# Replacements in a minibinder against a Paenibacillus HD-GYP protein

The target is an HD-GYP domain-containing protein from Paenibacillus.

Target sequence: MILKNVLDMLDPEHSKRVRMLSMDLARALKLSEREIELIGYGALYHDIGKISIPTSILESTSKLSEDEYKLMQRHVDYGLSILSVYTGEEMEAAQTIVASHHERWDGLGYPHGLMGEEIPLYGRIVSICDVFDALSSERAYKEAWPLGQVLDYVKGQHGKAFDPRITDRFLELVYEGAVV

Starting binder sequence: RREERREGARAARNFLLRLRARDPRGRKSAEELAEAFVRRYPEAARALGPRLADVFMHMYITLF

In silico complex, binder last:
Amino acid sequence: MILKNVLDMLDPEHSKRVRMLSMDLARALKLSEREIELIGYGALYHDIGKISIPTSILESTSKLSEDEYKLMQRHVDYGLSILSVYTGEEMEAAQTIVASHHERWDGLGYPHGLMGEEIPLYGRIVSICDVFDALSSERAYKEAWPLGQVLDYVKGQHGKAFDPRITDRFLELVYEGAVV
Amino acid sequence: RREERREGARAARNFLLRLRARDPRGRKSAEELAEAFVRRYPEAARALGPRLADVFMHMYITLF
């Protein structure tokens, strides 16, 4: 219940779309029905940590102290802290996704700089779906990109931001849907 | 080095988080922010090398 209220404060439509894309991609990758369900749960809450930065730091117009700066560096850990009060296989999947869906296949992501298969599978799946939806949607910082431009970006991140095999399957999935 | 690249990526993330806090509407482009990062933190930008633009776009998308 509390998590749903937090989700509504972020971008619930983005979160719902990323959930559905991630489940479709997991299905196309032939994951089990249980794994697809777990990814759906985790993907819905993938951005939960964005609300964890203290409002006083977010609204500050002055230079941040070293302690506040260190707090900003740990912002991803705050998402995991929110989820830590919940238990079960679904919340473990959500924790895995929150921890890893911003990692990049090339090791230049965050928070840990995990590379390749060091990134949990669920994080690799949600990562590409998250970026695809963000580019496809109107947001405060950008207008929605045309589908062709989004797909060109995703292709360009093959083996960079995204797992190359998951990227291939994702592009096939979206292309098949766009042709219909 | 992997360690130096990781530190560069952390610096880029923290740079963007501070700017997002002061400009929540995201009026500057990812390219403009990457250029500002290069001027402010040249060693961290150099550590990212040719991947700087890709990394900044990804972080911009995922943080904002």

However plausible, the structures and binding effects described here are computed predictions, not measurements.

(1) For R to K at binder position 25, the predicted effect on binding is essentially null. In its loop, R25 only grazes the target's A140 and Y141, and K25 grazes A140, while binder R6 stops packing against target G113. Exchanging one positive side chain for another probably matters little at so marginal a contact. The starting sequence remains the template, the best design so far and the basis for the next.

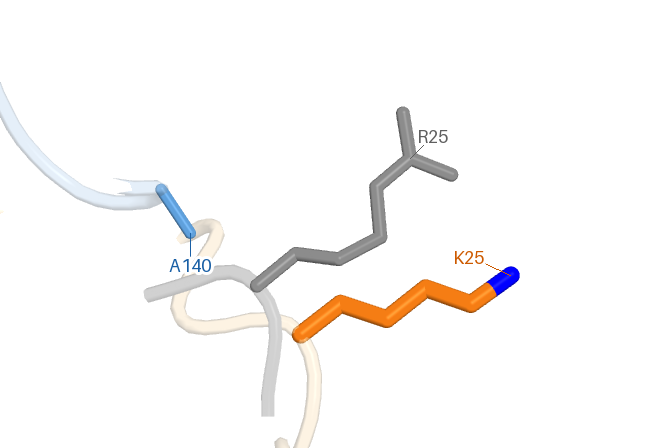
R to K at position 25 near target A140, with the old side chain gray, the new one orange and the target blue. These views use one predicted model apiece and draw its polar contacts as dashes; the discussion ignores those that don't recur across predictions.

(2) Calculations indicate that R to H at position 13, in helix 1, favors complex formation. Histidine keeps the packing against target Y110 but gives up arginine's hydrogen bond to the backbone of target Q73. Binder H58 trades its contact with target H102 for one with A161 and a hydrogen bond to R104, and binder T62 loses its hydrogen bond to target Y110. A shorter side chain may let neighboring helix 4 settle differently. H13 enters the template.

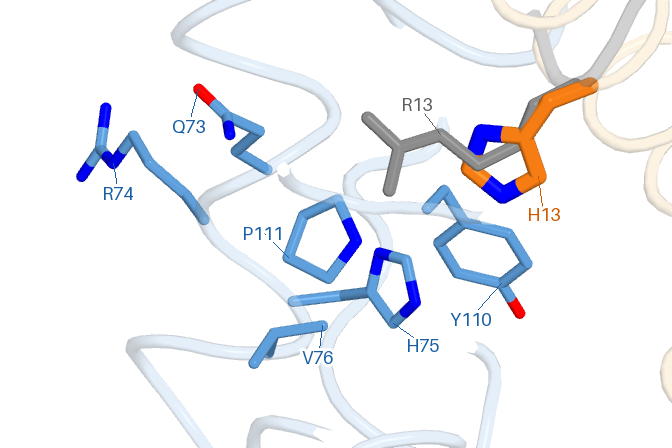
R to H at position 13, with target Q73, H75, V76 and Y110.

(3) Compared with the template, the design carrying G to T at position 26 shows a gain in predicted affinity. Glycine in this loop lightly touches target Y141, and threonine also brushes A140. Elsewhere, binder D54 gains a hydrogen bond to target Q157. The local contacts explain little, although threonine may steady the loop by restricting its backbone. T26 is carried forward.

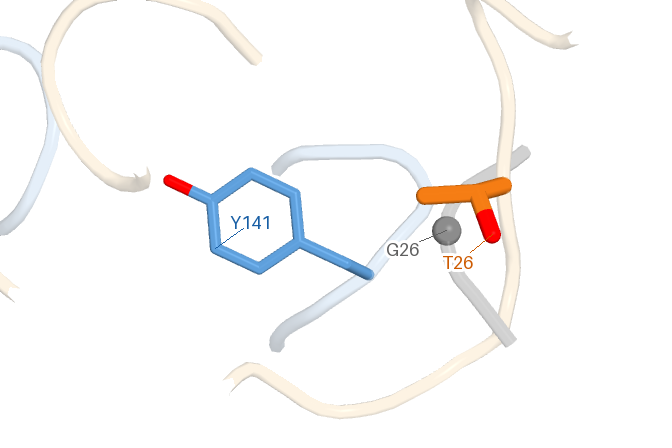
G to T at position 26, beside target Y141.

(4) Replacing L with Q at position 63, in helix 4, leads to a large loss of predicted affinity. L63 makes only glancing contact with the target's K50 and Y110. The glutamine design cannot be placed reliably on the target, so its contacts are unknown. A polar amide may be a poor substitute for leucine's hydrocarbon here. The template keeps L63.

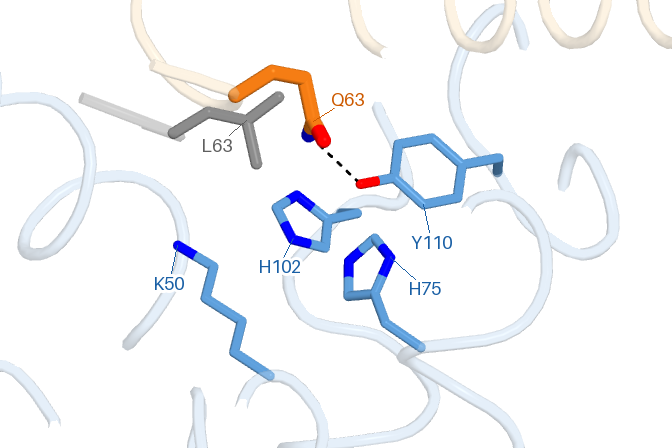
L to Q at position 63, with target K50, H75, H102 and Y110.

(5) Modeled next is L to Y at position 63, which appears to impair binding. Tyrosine turns leucine's light contact with target Y110 into packing and a hydrogen bond, but binder D54 loses its hydrogen bond to target Q157. Accommodating the ring may shift helix 4 at a cost greater than the local benefit. The replacement is dropped.

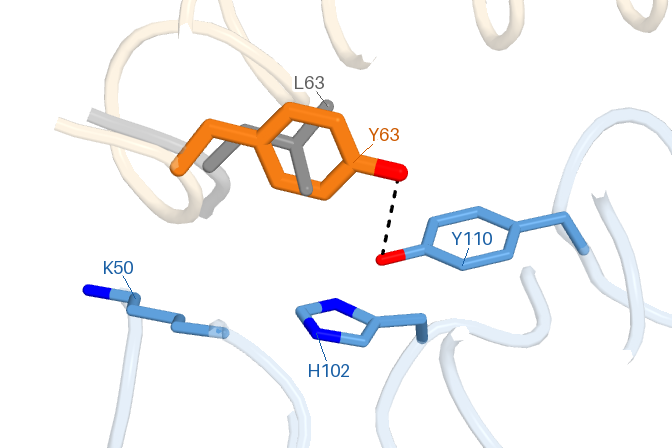
L to Y at position 63, with target K50, H102 and Y110.

(6) With L to W at position 63, predicted affinity decreases relative to the template. Tryptophan reaches much further than leucine, lying against the target's K50, I53, H75 and Y110 and hydrogen bonding to Y110, while binder H58 loses contact with target A161. Together with glutamine and tyrosine, this suggests a preference for a moderately sized, nonpolar side chain, even when a larger one touches more of the target. L63 stays.

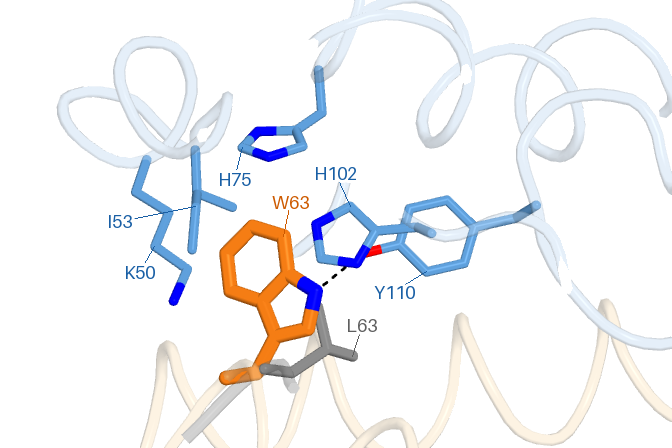
L to W at position 63, with target K50, I53, H75, H102 and Y110.

(7) For A to Q at position 21, in helix 1, the computed effect on binding is about neutral. Both side chains rest against target L58, and the longer glutamine finds no new partner for its amide. The site seems to have spare room without rewarding its use, and the template retains A21.

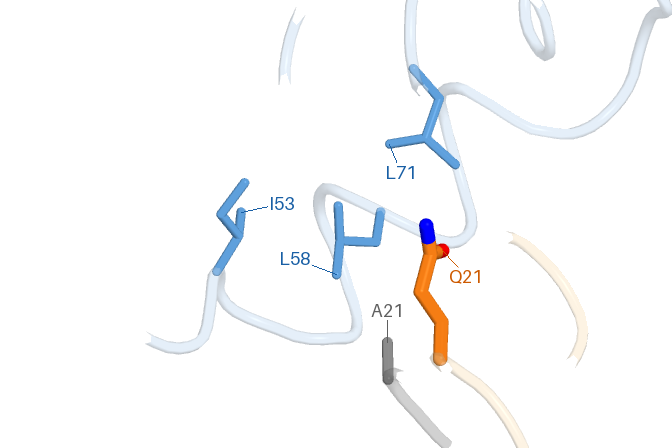
A to Q at position 21, with target I53, L58 and L71.

(8) Calculations indicate that R to E at position 5, in helix 1, favors association with the target. Either residue merely skims target L108. Binder T62 regains its hydrogen bond to target Y110, while binder H58 loses its own to target R104. Direct contacts do not account for the gain, though reversing the charge may ease repulsion within this arginine-rich helix. E5 joins the template.

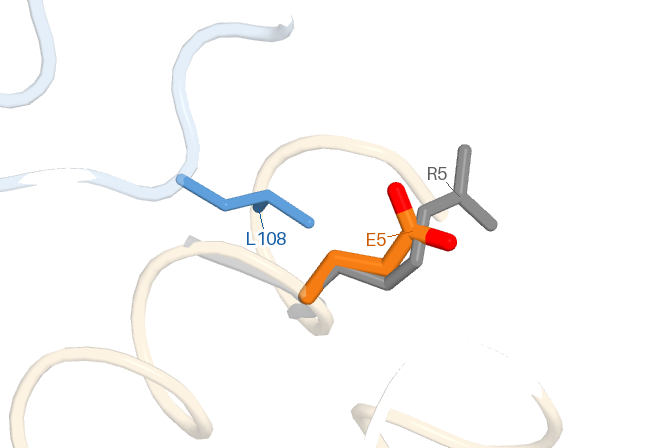
R to E at position 5, beside target L108.

(9) Compared with the template, the design carrying I to L at position 61, in helix 4, shows a loss of predicted affinity. Both isomers contact the target's L135 and Y153, but leucine exchanges V131 for A134, and its backbone hydrogen bonds to target R139. Binder R20 also gains a hydrogen bond to the backbone of target K50, whereas binder M59 and T62 lose their contacts with target Y110. Isoleucine's branching may seat the helix better on this hydrophobic patch, and I61 is kept.

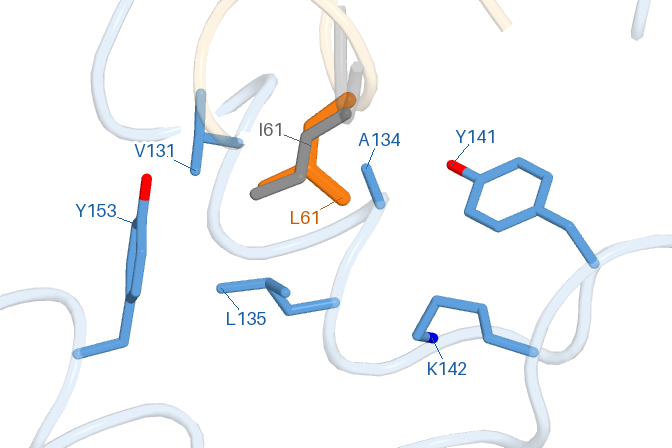
I to L at position 61, with target V131, A134, L135 and Y153.

(10) Replacing R with W at position 51, in helix 4, lowers predicted affinity. Tryptophan preserves packing against target L108 and removes a positive charge near target R104, but it cannot form arginine's salt bridge to target D106. Binder D54 also switches its salt bridge from target R104 to K160. The original charge pairing appears to be worth more than an aromatic surface, so R51 remains.

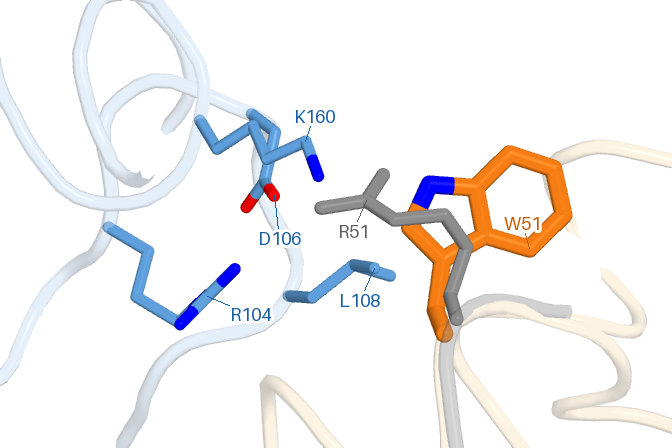
R to W at position 51, with target R104, D106, L108 and K160.

(11) The replacement modeled here is H to S at position 13, and it appears to leave binding about the same. Histidine sits against the target's M72 and Y110, whereas serine only just reaches M72. New packing of binder R18 against target L71, and of binder L63 against target M72, may compensate. The ring thus seems dispensable, and its earlier advantage may have come from removing arginine. The template keeps H13.

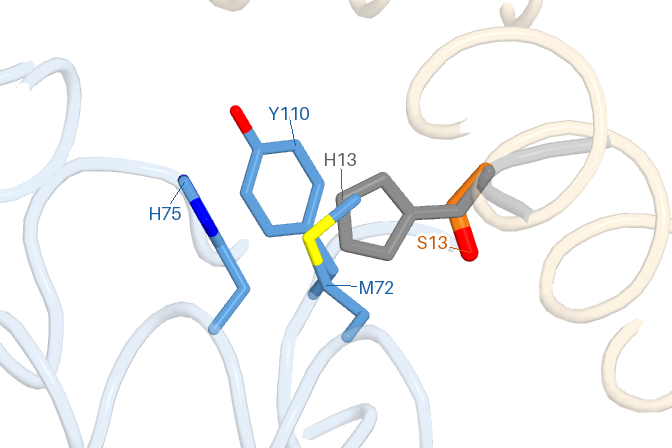
H to S at position 13, with target M72, H75 and Y110.

(12) With A to L at position 9, in helix 1, computed affinity falls below that of the template. Both residues contact target L108, and binder E5 now packs there too. However, binder R2 leaves target M115, and binder R6 loses its hydrogen bond to the backbone of target G113. The extra bulk plausibly pushes the start of the helix out of position. A9 is retained.

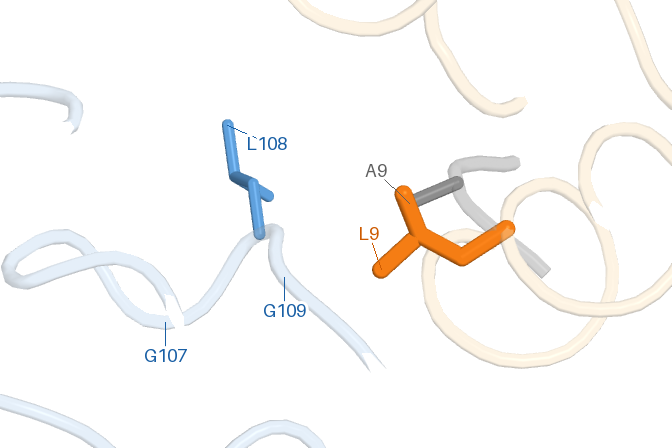
A to L at position 9, with target G107, L108 and G109.

(13) For R to L at position 18, in helix 1, the predicted effect on binding is unfavorable. Arginine lies loosely beside the target's T61 and S62, while leucine packs against target L64. That added contact does not explain the loss, though a charged, flexible side chain may better suit the edge of the interface. R18 stays.

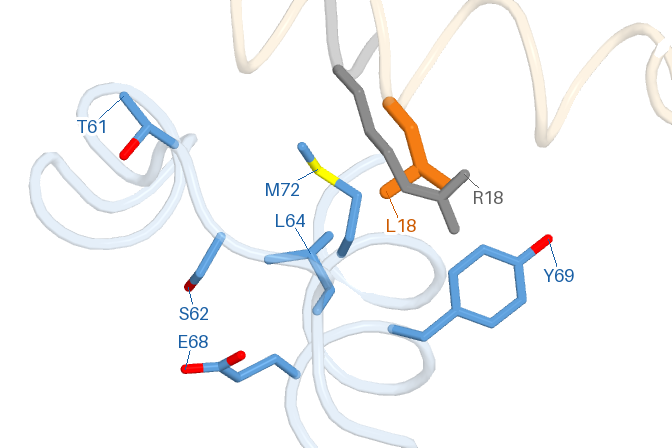
R to L at position 18, with target T61, S62, L64, E68, Y69 and M72.

(14) Calculations indicate that D to A at position 54, in helix 4, disfavors complex formation. Aspartate forms a salt bridge with target R104 despite the nearby negative charge of target D106. Alanine has only faint contact with the target's R104, Y153 and Q157. The backbone of binder I61 gains a hydrogen bond to target R139, but binder A21 and H58 lose their packing against target L58 and A161, respectively. The missing salt bridge is the likeliest cause, and D54 is kept.

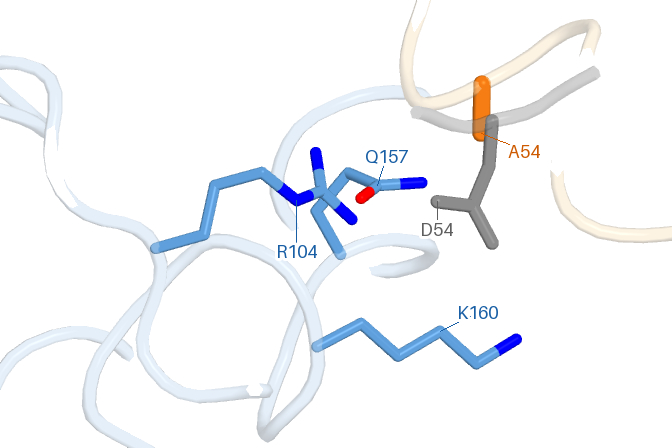
D to A at position 54, with target R104, Q157 and K160.

(15) Compared with the template, the design carrying Y to F at position 60, in helix 4, shows a gain in predicted affinity. Either ring lies against target Y141, and binder L17 loses its contact with target H75. The contacts offer no clear explanation, but phenylalanine may preserve the aromatic packing without the cost of partly burying a hydroxyl group. F60 enters the template.

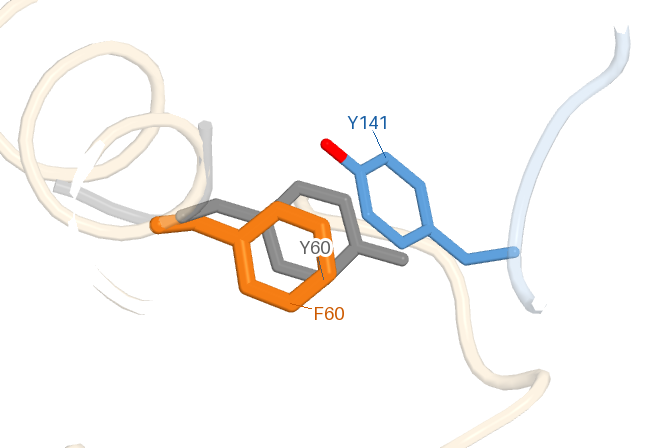
Y to F at position 60, beside target Y141.

(16) Replacing H with P at position 13 brings a large drop in predicted affinity. Histidine rests against target Y110, whereas the proline design yields no trustworthy bound structure. Since serine is tolerated, losing the ring is unlikely to be the reason. Proline lacks the backbone amide hydrogen needed within a helix and probably distorts helix 1. H13 remains.

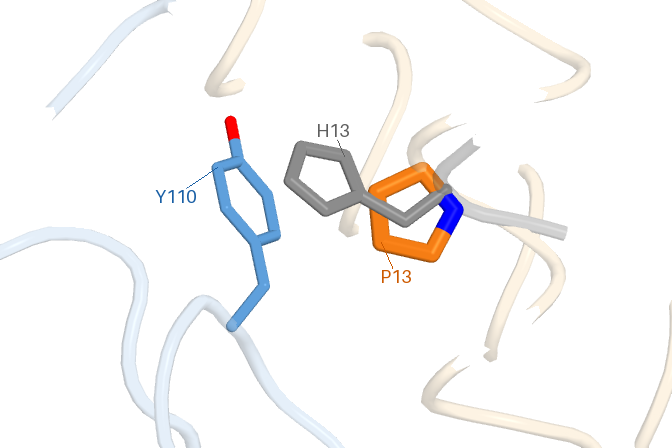
H to P at position 13, laid onto the template's pose beside target Y110.

The best design overall is design 15, which combines R to E at position 5, R to H at position 13, G to T at position 26 and Y to F at position 60. It is predicted to bind far better than the starting binder, and its interface is modeled with confidence.

Final binder sequence: RREEEREGARAAHNFLLRLRARDPRTRKSAEELAEAFVRRYPEAARALGPRLADVFMHMFITLF

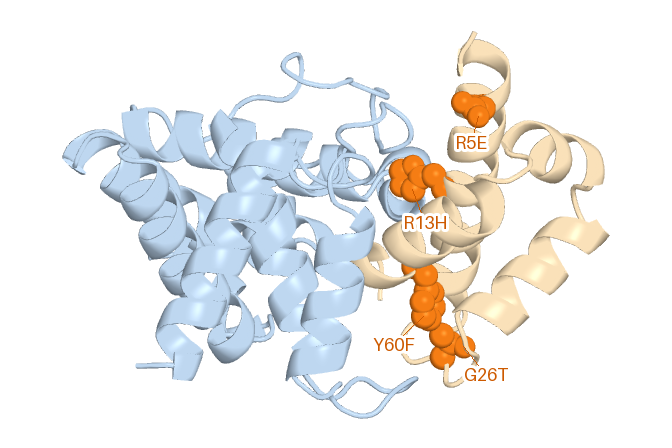
The final complex, with the target pale blue, the binder pale orange and the side chains that differ from the start as orange spheres.

The predictions favor an interface carried mainly by binder helix 4. One end needs complementary charges, with binder R51 pairing with target D106, and binder D54 with target R104. Further along, hydrophobic and aromatic side chains dominate: binder M57 meets target W145 and Y153, binder I61 meets target L135 and Y153, and binder F60 and the adjoining loop's F64 meet target Y141. Binder H58 lies against target R104 and A161, while binder M59, L63 and the hydrogen-bonding T62 gather around target Y110. Isoleucine is preferred to leucine at position 61, and phenylalanine to tyrosine at position 60.

Elsewhere on the binder, the predictions favor a small residue at position 9 against target L108, histidine or serine at 13, glutamate over arginine at 5, arginine over leucine at 18 and threonine over glycine at 26. They argue against removing the charges at 51 and 54, adding bulk at 9, placing glutamine or a large aromatic ring at 63, and putting proline at 13. Extra local contacts alone do not ensure better predicted binding, particularly when established contacts are lost elsewhere.